# Mutating a minibinder against endoribonuclease L-PSP

The target is endoribonuclease L-PSP from Dacrymycetaceae.

Target sequence: MSVKRITVAEAPTPVAPYSHAVAFNGTLYVSGQIPTVGKTGNIVEGGIREQVRESLTNLKVVLDGAGSGIDMVMKCNVYLKDMNDFNDMNDVYGEFFAEHKPARTAVQVARLPRDVMVEIECVAALKA

Starting binder: RKHTPQEKARAALLVVKRYGLKKATIIEDDGIYIFKINGKDYIADPKEMELILKNNGRAPFLDQ

Folding the sequences together gives this model.
């Protein structure tokens, strides 16, 4: 069994030593997605709802490119700058996950990269 | 001289940039690279990746 390191061209290019995702034995570990816009790398304009949507869109791009999908996610970790944003985050999160309901942890953190309001990572199954 | 895994990973990104690939998945497995582009798979072994790096992302399997 070998570890596969996956880069998805549509996702923001890594500038640090990490992959978009790493696969082993049918399981995919997806790097945390901040709300950067496509290939430009700019943080999406707006507040928590816009940032959650962009982060989840980036997550979906990586999942789809890696041979997984939103429907294959087993666990999500949501990192919030401010837990008062939980309900607004949860509304947008539900647009992606209400049907499949992966396991979830949501926590407030002291600081996120680029001072964004949210970062989301996941673990998913690969499609056969 | 062999290049580090990080240098080879950079070569794969140079391919993406050189050919303007917008929808591609790149998978590295033990030094072998698979470029999944428009439903087709292109495989580059470690020696081919060294050449791609030396030639600034030129990948003959994508040339017409």
């Amino acid at each position: 069994m070998s570890v596969k390191r996956i880069t998805v061209a549509e996702a923001p290019t890594p500038v640090a030593p990490y992959s978009h995702a790493v696969a082993f034995n049918g399981t995919l570990y997806v790097s945390g997605q901040i709300p950067t816009v496509g290939k430009t790398g700019n943080i999406v304009e707006g507040g928590i709802r816009e940032q959650v949507r962009e982060s989840l869109t980036n997550l979906k791009v990586v999942l789809d490119g890696a041979g997984s999908g939103i429907d294959m996610v087993m666990k999500c970790n949501v990192y919030l700058k401010d837990m008062n944003d939980f309900n607004d985050m949860n509304d947008v999160y539900g647009e992606f996950f209400a049907e499949h309901k992966p396991a979830r942890t949501a926590v407030q953190v002291a600081r996120l990269p680029r001072d964004v309001m949210v970062e989301i990572e996941c673990v998913a199954a690969l499609k056969a | 001289r062999k290049h580090t895994p990080q240098e080879k990973a950079r070569a794969a990104l140079l391919v993406v940039k050189r050919y303007g690939l917008k929808k591609a998945t790149i998978i590295e497995d033990d030094g072998i690279y698979i470029f999944k582009i428009n439903g087709k798979d292109y495989i580059a072994d470690p020696k081919e990746m060294e050449l791609i790096l030396k030639n600034n992302g030129r990948a003959p399997f994508l040339d017409q």

All structures and mutation effects here are computed predictions rather than measurements.

## L21F, K23L, I26L and E28L

Against the target, L21F, K23L, I26L and E28L make for a much worse predicted binder. Binder strand positions 26 and 28 keep their backbone hydrogen bonds to target Thr7 and Arg5, but Leu28 merely rests against Arg5, where glutamate formed a salt bridge. In the preceding loop, Leu23 gives up lysine's contact with target Glu10, and Phe21 finds no lasting partner. The missing salt bridge is a plausible cause, though these mutations cannot be separated here.

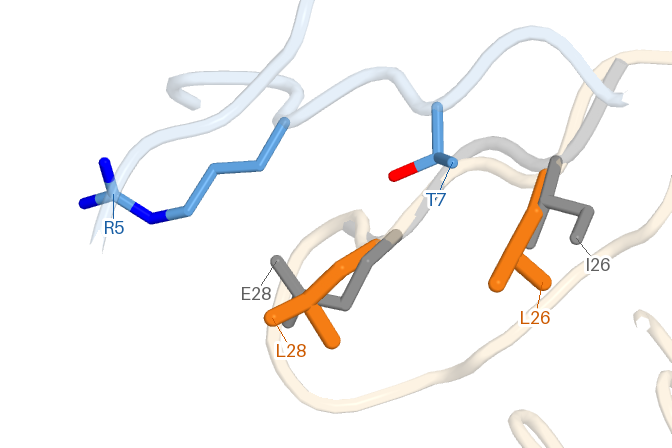
E28L and I26L beside target Arg5 and Thr7, with old side chains gray, new ones orange and target residues blue. Here and below, any dashes link polar atoms that lie close in one sampled model; the text follows the consensus of the predictions, so the two can differ.

## A24R, I26W, E28G and D29T

The short version for A24R, I26W, E28G and D29T: likely far worse binding. Binder Ala24, Ile26 and Glu28 originally pair with the target backbone at Ala9, Thr7 and Arg5, while Asp29 hydrogen-bonds to target Ser2. The variant cannot be placed reliably. Two bulky side chains and a flexible glycine may be more than this strand pairing tolerates.

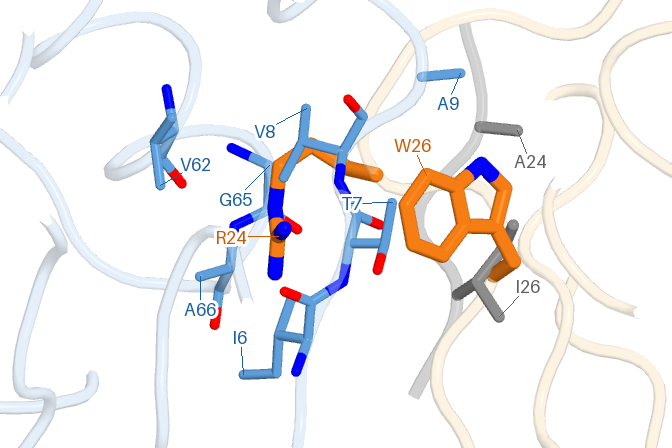
A24R and I26W overlaid on the earlier pose, near target Thr7, Ala9 and Gly65.

## L13D

Swapped into the working design, L13D is predicted to impair binding severely. Leu13, on the binder's first helix, lies against target Thr13; with aspartate, the binding mode becomes uncertain. In this design, the helix may have too little other support to spare that nonpolar contact.

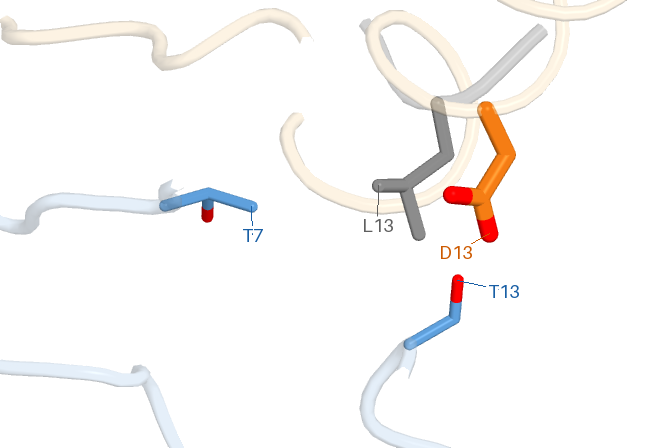
L13D superimposed on the earlier pose, with target Thr7 and Thr13.

## A24L, I27L, E28R and D29S

Following A24L, I27L, E28R and D29S, the modelled complex is much less stable. No dependable arrangement emerges, so only the old contacts offer clues. Binder Arg28 would face target Arg5 with a like charge, and replacing Ile27 and Asp29 could disturb their contacts with target Ser2, Lys4 and Ile6.

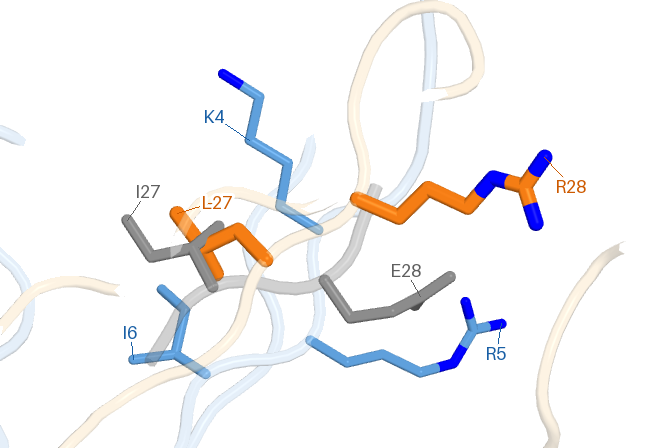
I27L and E28R placed on the earlier pose, alongside target Lys4, Arg5 and Ile6.

## E28M

The E28M variant's predicted affinity is far lower than the working design's. Binder Met28 retains the backbone hydrogen bond to target Arg5, but its neutral side chain cannot form glutamate's salt bridge. With no other contact changing, this suggests that the charge pair matters beyond the strand pairing itself.

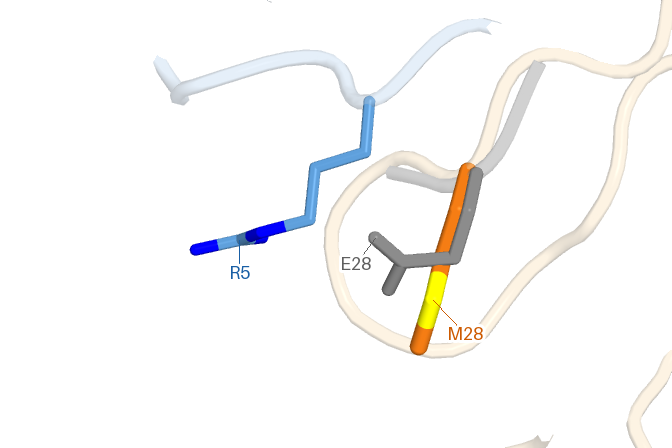
E28M next to target Arg5.

## L21E, K22F, A24K and D29E

Basically, L21E, K22F, A24K and D29E push predicted binding sharply downward. The longer binder Glu29 still touches target Ser2 and Lys4 but loses the hydrogen bond to Ser2. Its unmutated neighbours suffer too: Ile27 leaves target Ile6, and Glu28 loses its salt bridge. New helix contacts with target Thr7, Pro14 and Tyr18 apparently fail to compensate.

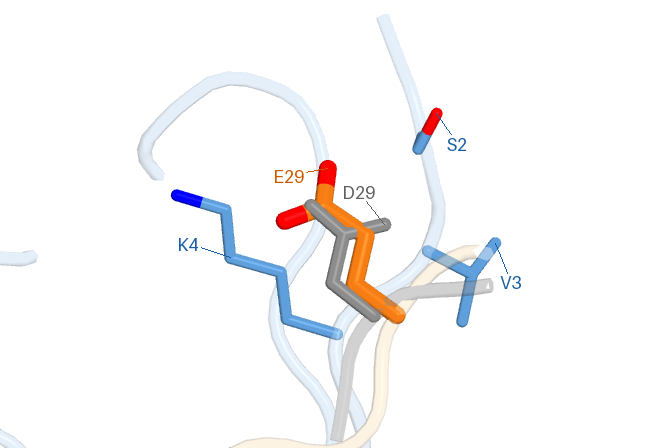
D29E with target Ser2, Val3 and Lys4.

## K23Q, T25L, I27D and D29A

Together, K23Q, T25L, I27D and D29A make for a much poorer binder in the prediction, with no trustworthy placement. Binder Leu25 and Ala29 lack the side-chain oxygens that bonded to target Gly65 and Ser2. Asp27 also puts a charge where isoleucine nestled against target Lys4 and Ile6. Any of these could contribute.

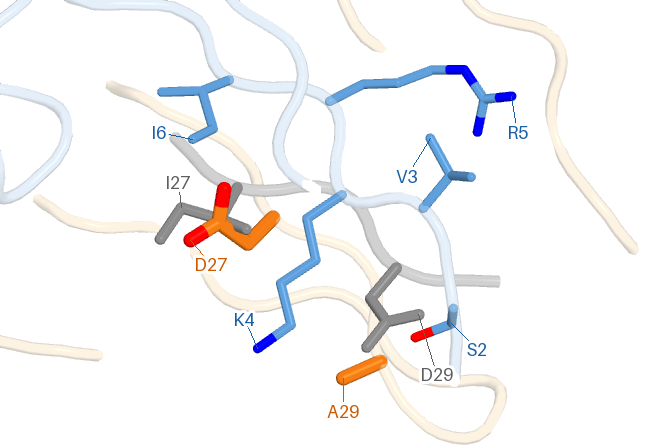
D29A and I27D overlaid on the earlier pose, along target Ser2 through Ile6.

## Q6M

The short version for Q6M: likely worse binding. Gln6, on the binder's first helix, only grazes target Pro17, whereas methionine settles against both Ala16 and Pro17. That looks like a sensible nonpolar match, so the contacts do not explain the decline.

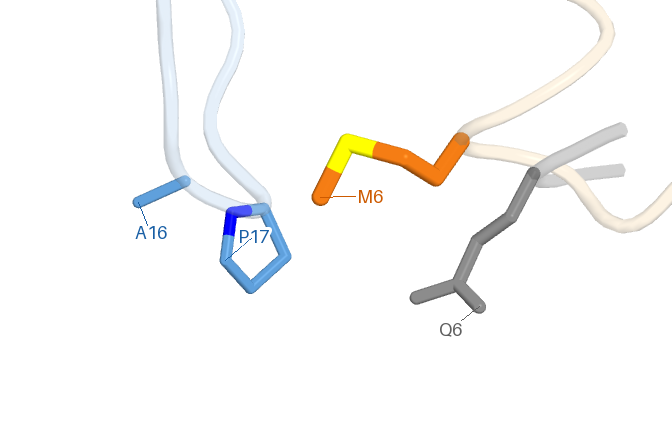
Q6M beside target Ala16 and Pro17.

## E28L

Introduced alone into the working design, still the starting sequence, E28L greatly impairs predicted binding. The variant's position on the target is uncertain. Like methionine, leucine cannot offer target Arg5 a negative charge, which strengthens the case for the salt bridge.

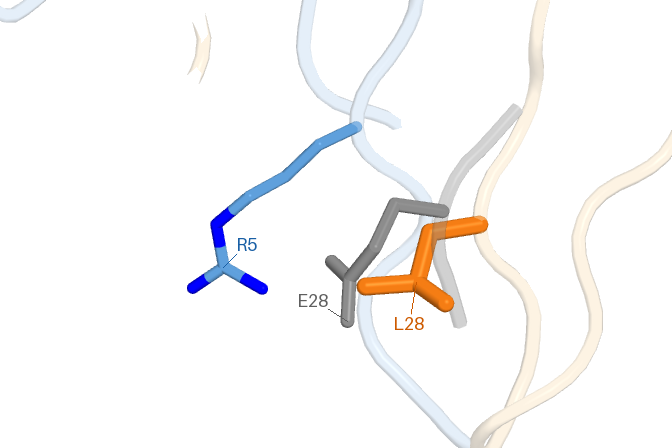
E28L with target Arg5.

## K8I

Following K8I, the complex is predicted to be much more stable. Binder Lys8 has no consistent target partner, but Ile8 sits against target Thr7, whose methyl group suits a nonpolar neighbour. Along the same helix, Pro5, Gln6 and Ala9 gain contacts with target Tyr18, Ala16 and Pro14, respectively. Isoleucine seems to help seat the whole helix, and K8I joins the working design.

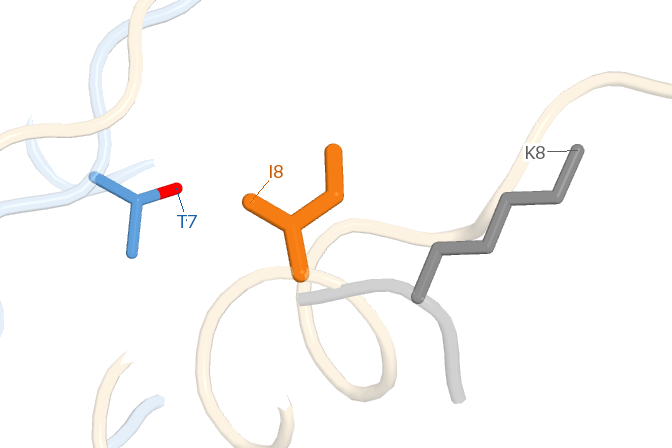
K8I beside target Thr7, with the old binder superimposed on the new pose.

## T25H

Compared with the new working design, the T25H variant has far lower computed affinity. Thr25, on the binder's pairing strand, touches target Gly65 and hydrogen-bonds to its backbone. Histidine yields no reliable complex, perhaps because its ring cannot fit where the small hydroxyl-bearing side chain does.

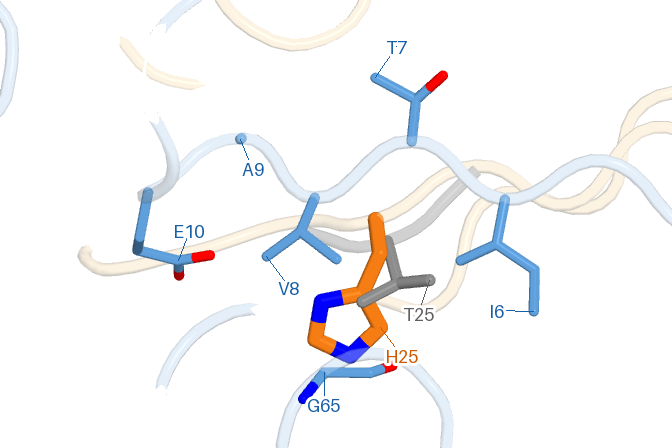
T25H near target Gly65 and the stretch from Ile6 to Glu10.

## I43L

Basically, I43L leaves predicted binding about where it is. Position 43 lies on the binder's third strand, and neither side chain maintains contact with the target. A conservative swap there would be expected to matter little. The working design keeps Ile43.

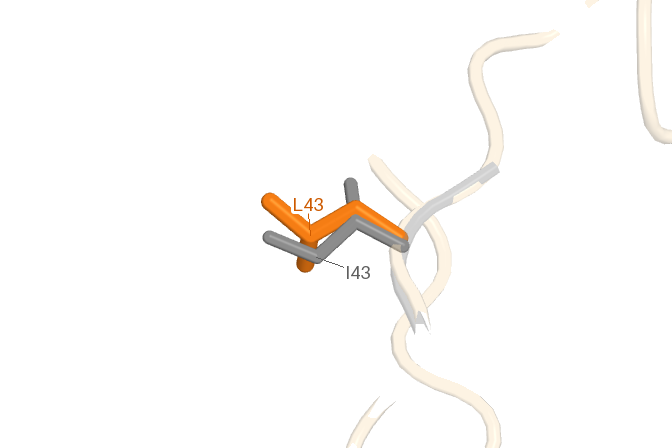
I43L, with no target residue close enough to draw.

## A24E

Against the target, A24E makes for a far weaker predicted binder. The backbone of binder loop residue Ala24 hydrogen-bonds to target Ala9 and, in the working design, Glu10. A second acid near Glu10 may be repelled, though the variant's geometry is too uncertain to confirm this.

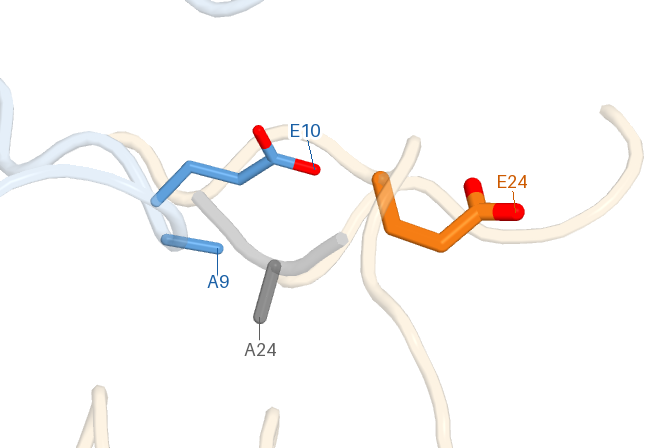
A24E beside target Ala9 and Glu10.

## H3L, L13D, A24L and P46S

The short version for H3L, L13D, A24L and P46S: likely better binding. Binder Asp13 trades leucine's contact with target Thr13 for a salt bridge to target Lys39. Binder Leu24 preserves both backbone hydrogen bonds and adds nonpolar contact with target Ala9. Positions 3 and 46 have no steady target partner before or after.

L13D alone was very damaging in the starting design, so context matters. Perhaps Ile8 or Leu24 now supplies the support that Leu13 did. No single mutation can take the credit, and all four enter the working design.

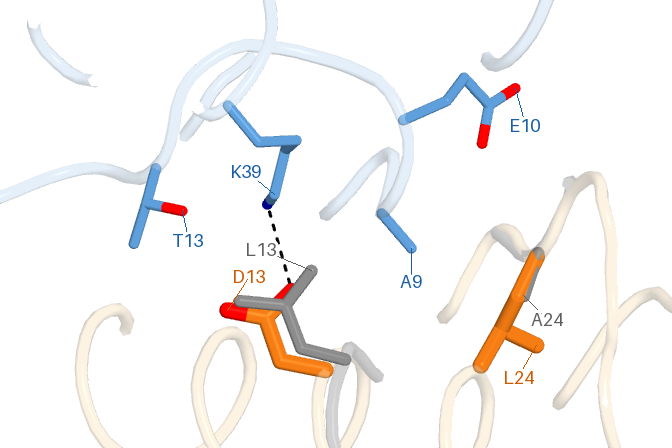
A24L and L13D among target Ala9, Glu10, Thr13 and Lys39.

## D13Q, K22R, L24I and E28N

Swapped into the working design, D13Q, K22R, L24I and E28N are expected to weaken binding greatly. Both salt bridges disappear: binder Gln13 hydrogen-bonds to target Thr13 instead of pairing with Lys39, and Asn28 stays against target Arg5 without a charge. Binder Ile24 keeps its backbone bond to target Ala9 but loses the packing there and the bond to Glu10. These losses probably add up.

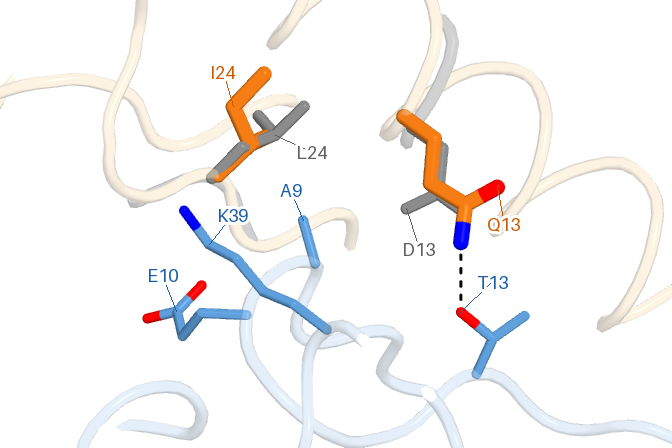
L24I and D13Q with target Ala9, Glu10, Thr13 and Lys39.

## I8L, A9F, A12K and E28K

Following I8L, A9F, A12K and E28K, the modelled complex is far less stable, with no well-defined arrangement. Binder Ile8, Ala9 and Ala12 normally fit against target Thr7, Pro14 and Ala9, respectively. Enlarging both alanines could prop the helix away, while binder Lys28 would bring a positive charge to target Arg5.

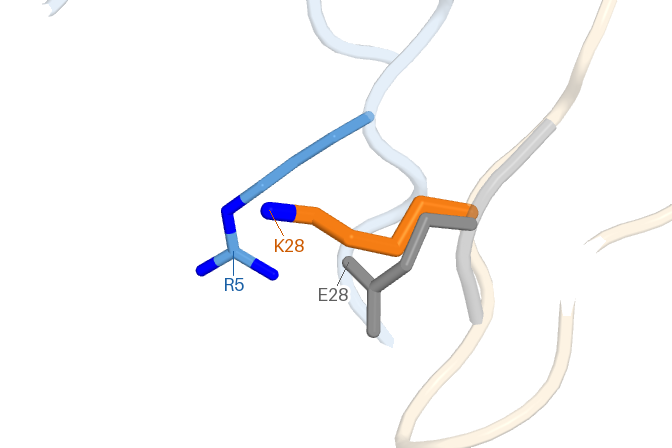
E28K laid over the earlier pose, beside target Arg5.

## The final design

The best design carries H3L, K8I, L13D, A24L and P46S. It has a confidently modelled interface and is predicted to bind far better than the start.

Final binder: RKLTPQEIARAADLVVKRYGLKKLTIIEDDGIYIFKINGKDYIADSKEMELILKNNGRAPFLDQ

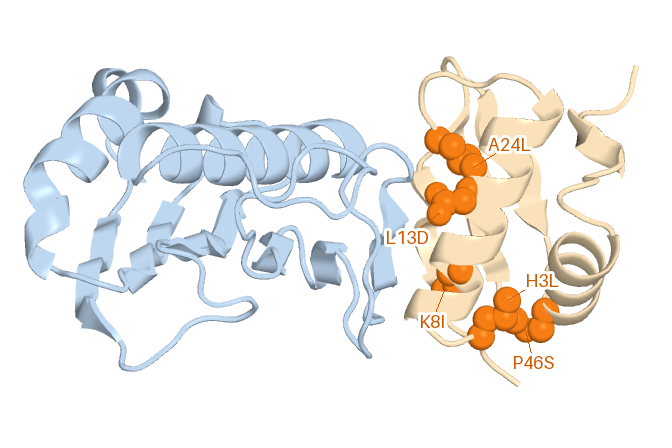
The final complex, with the target pale blue, the binder pale orange and side chains that differ from the start as orange spheres.

## What this target wants from a binder

The predictions favor a binder whose positions 24, 26 and 28 pair with the backbone of target Ala9, Thr7 and Arg5. The clearest side-chain preference is binder Glu28 opposite Arg5, since every variant replacing it fares much worse. Small, hydroxyl-bearing Thr25 suits target Gly65. Nonpolar Ile27 against target Lys4 and Ile6, and Asp29 bonding to target Ser2, also look useful, though they change only in groups.

On the binder's helix, the predictions favor isoleucine at 8 against target Thr7, and probably small residues at 9 and 12. Binder Asp13 near target Lys39 and Leu24 against target Ala9 are supported only as part of a combination that includes Ile8.

The binder changes to avoid are neutral or positive residues at 28, histidine at 25, glutamate at 24 and methionine at 6, where added contact still comes with weaker predicted binding.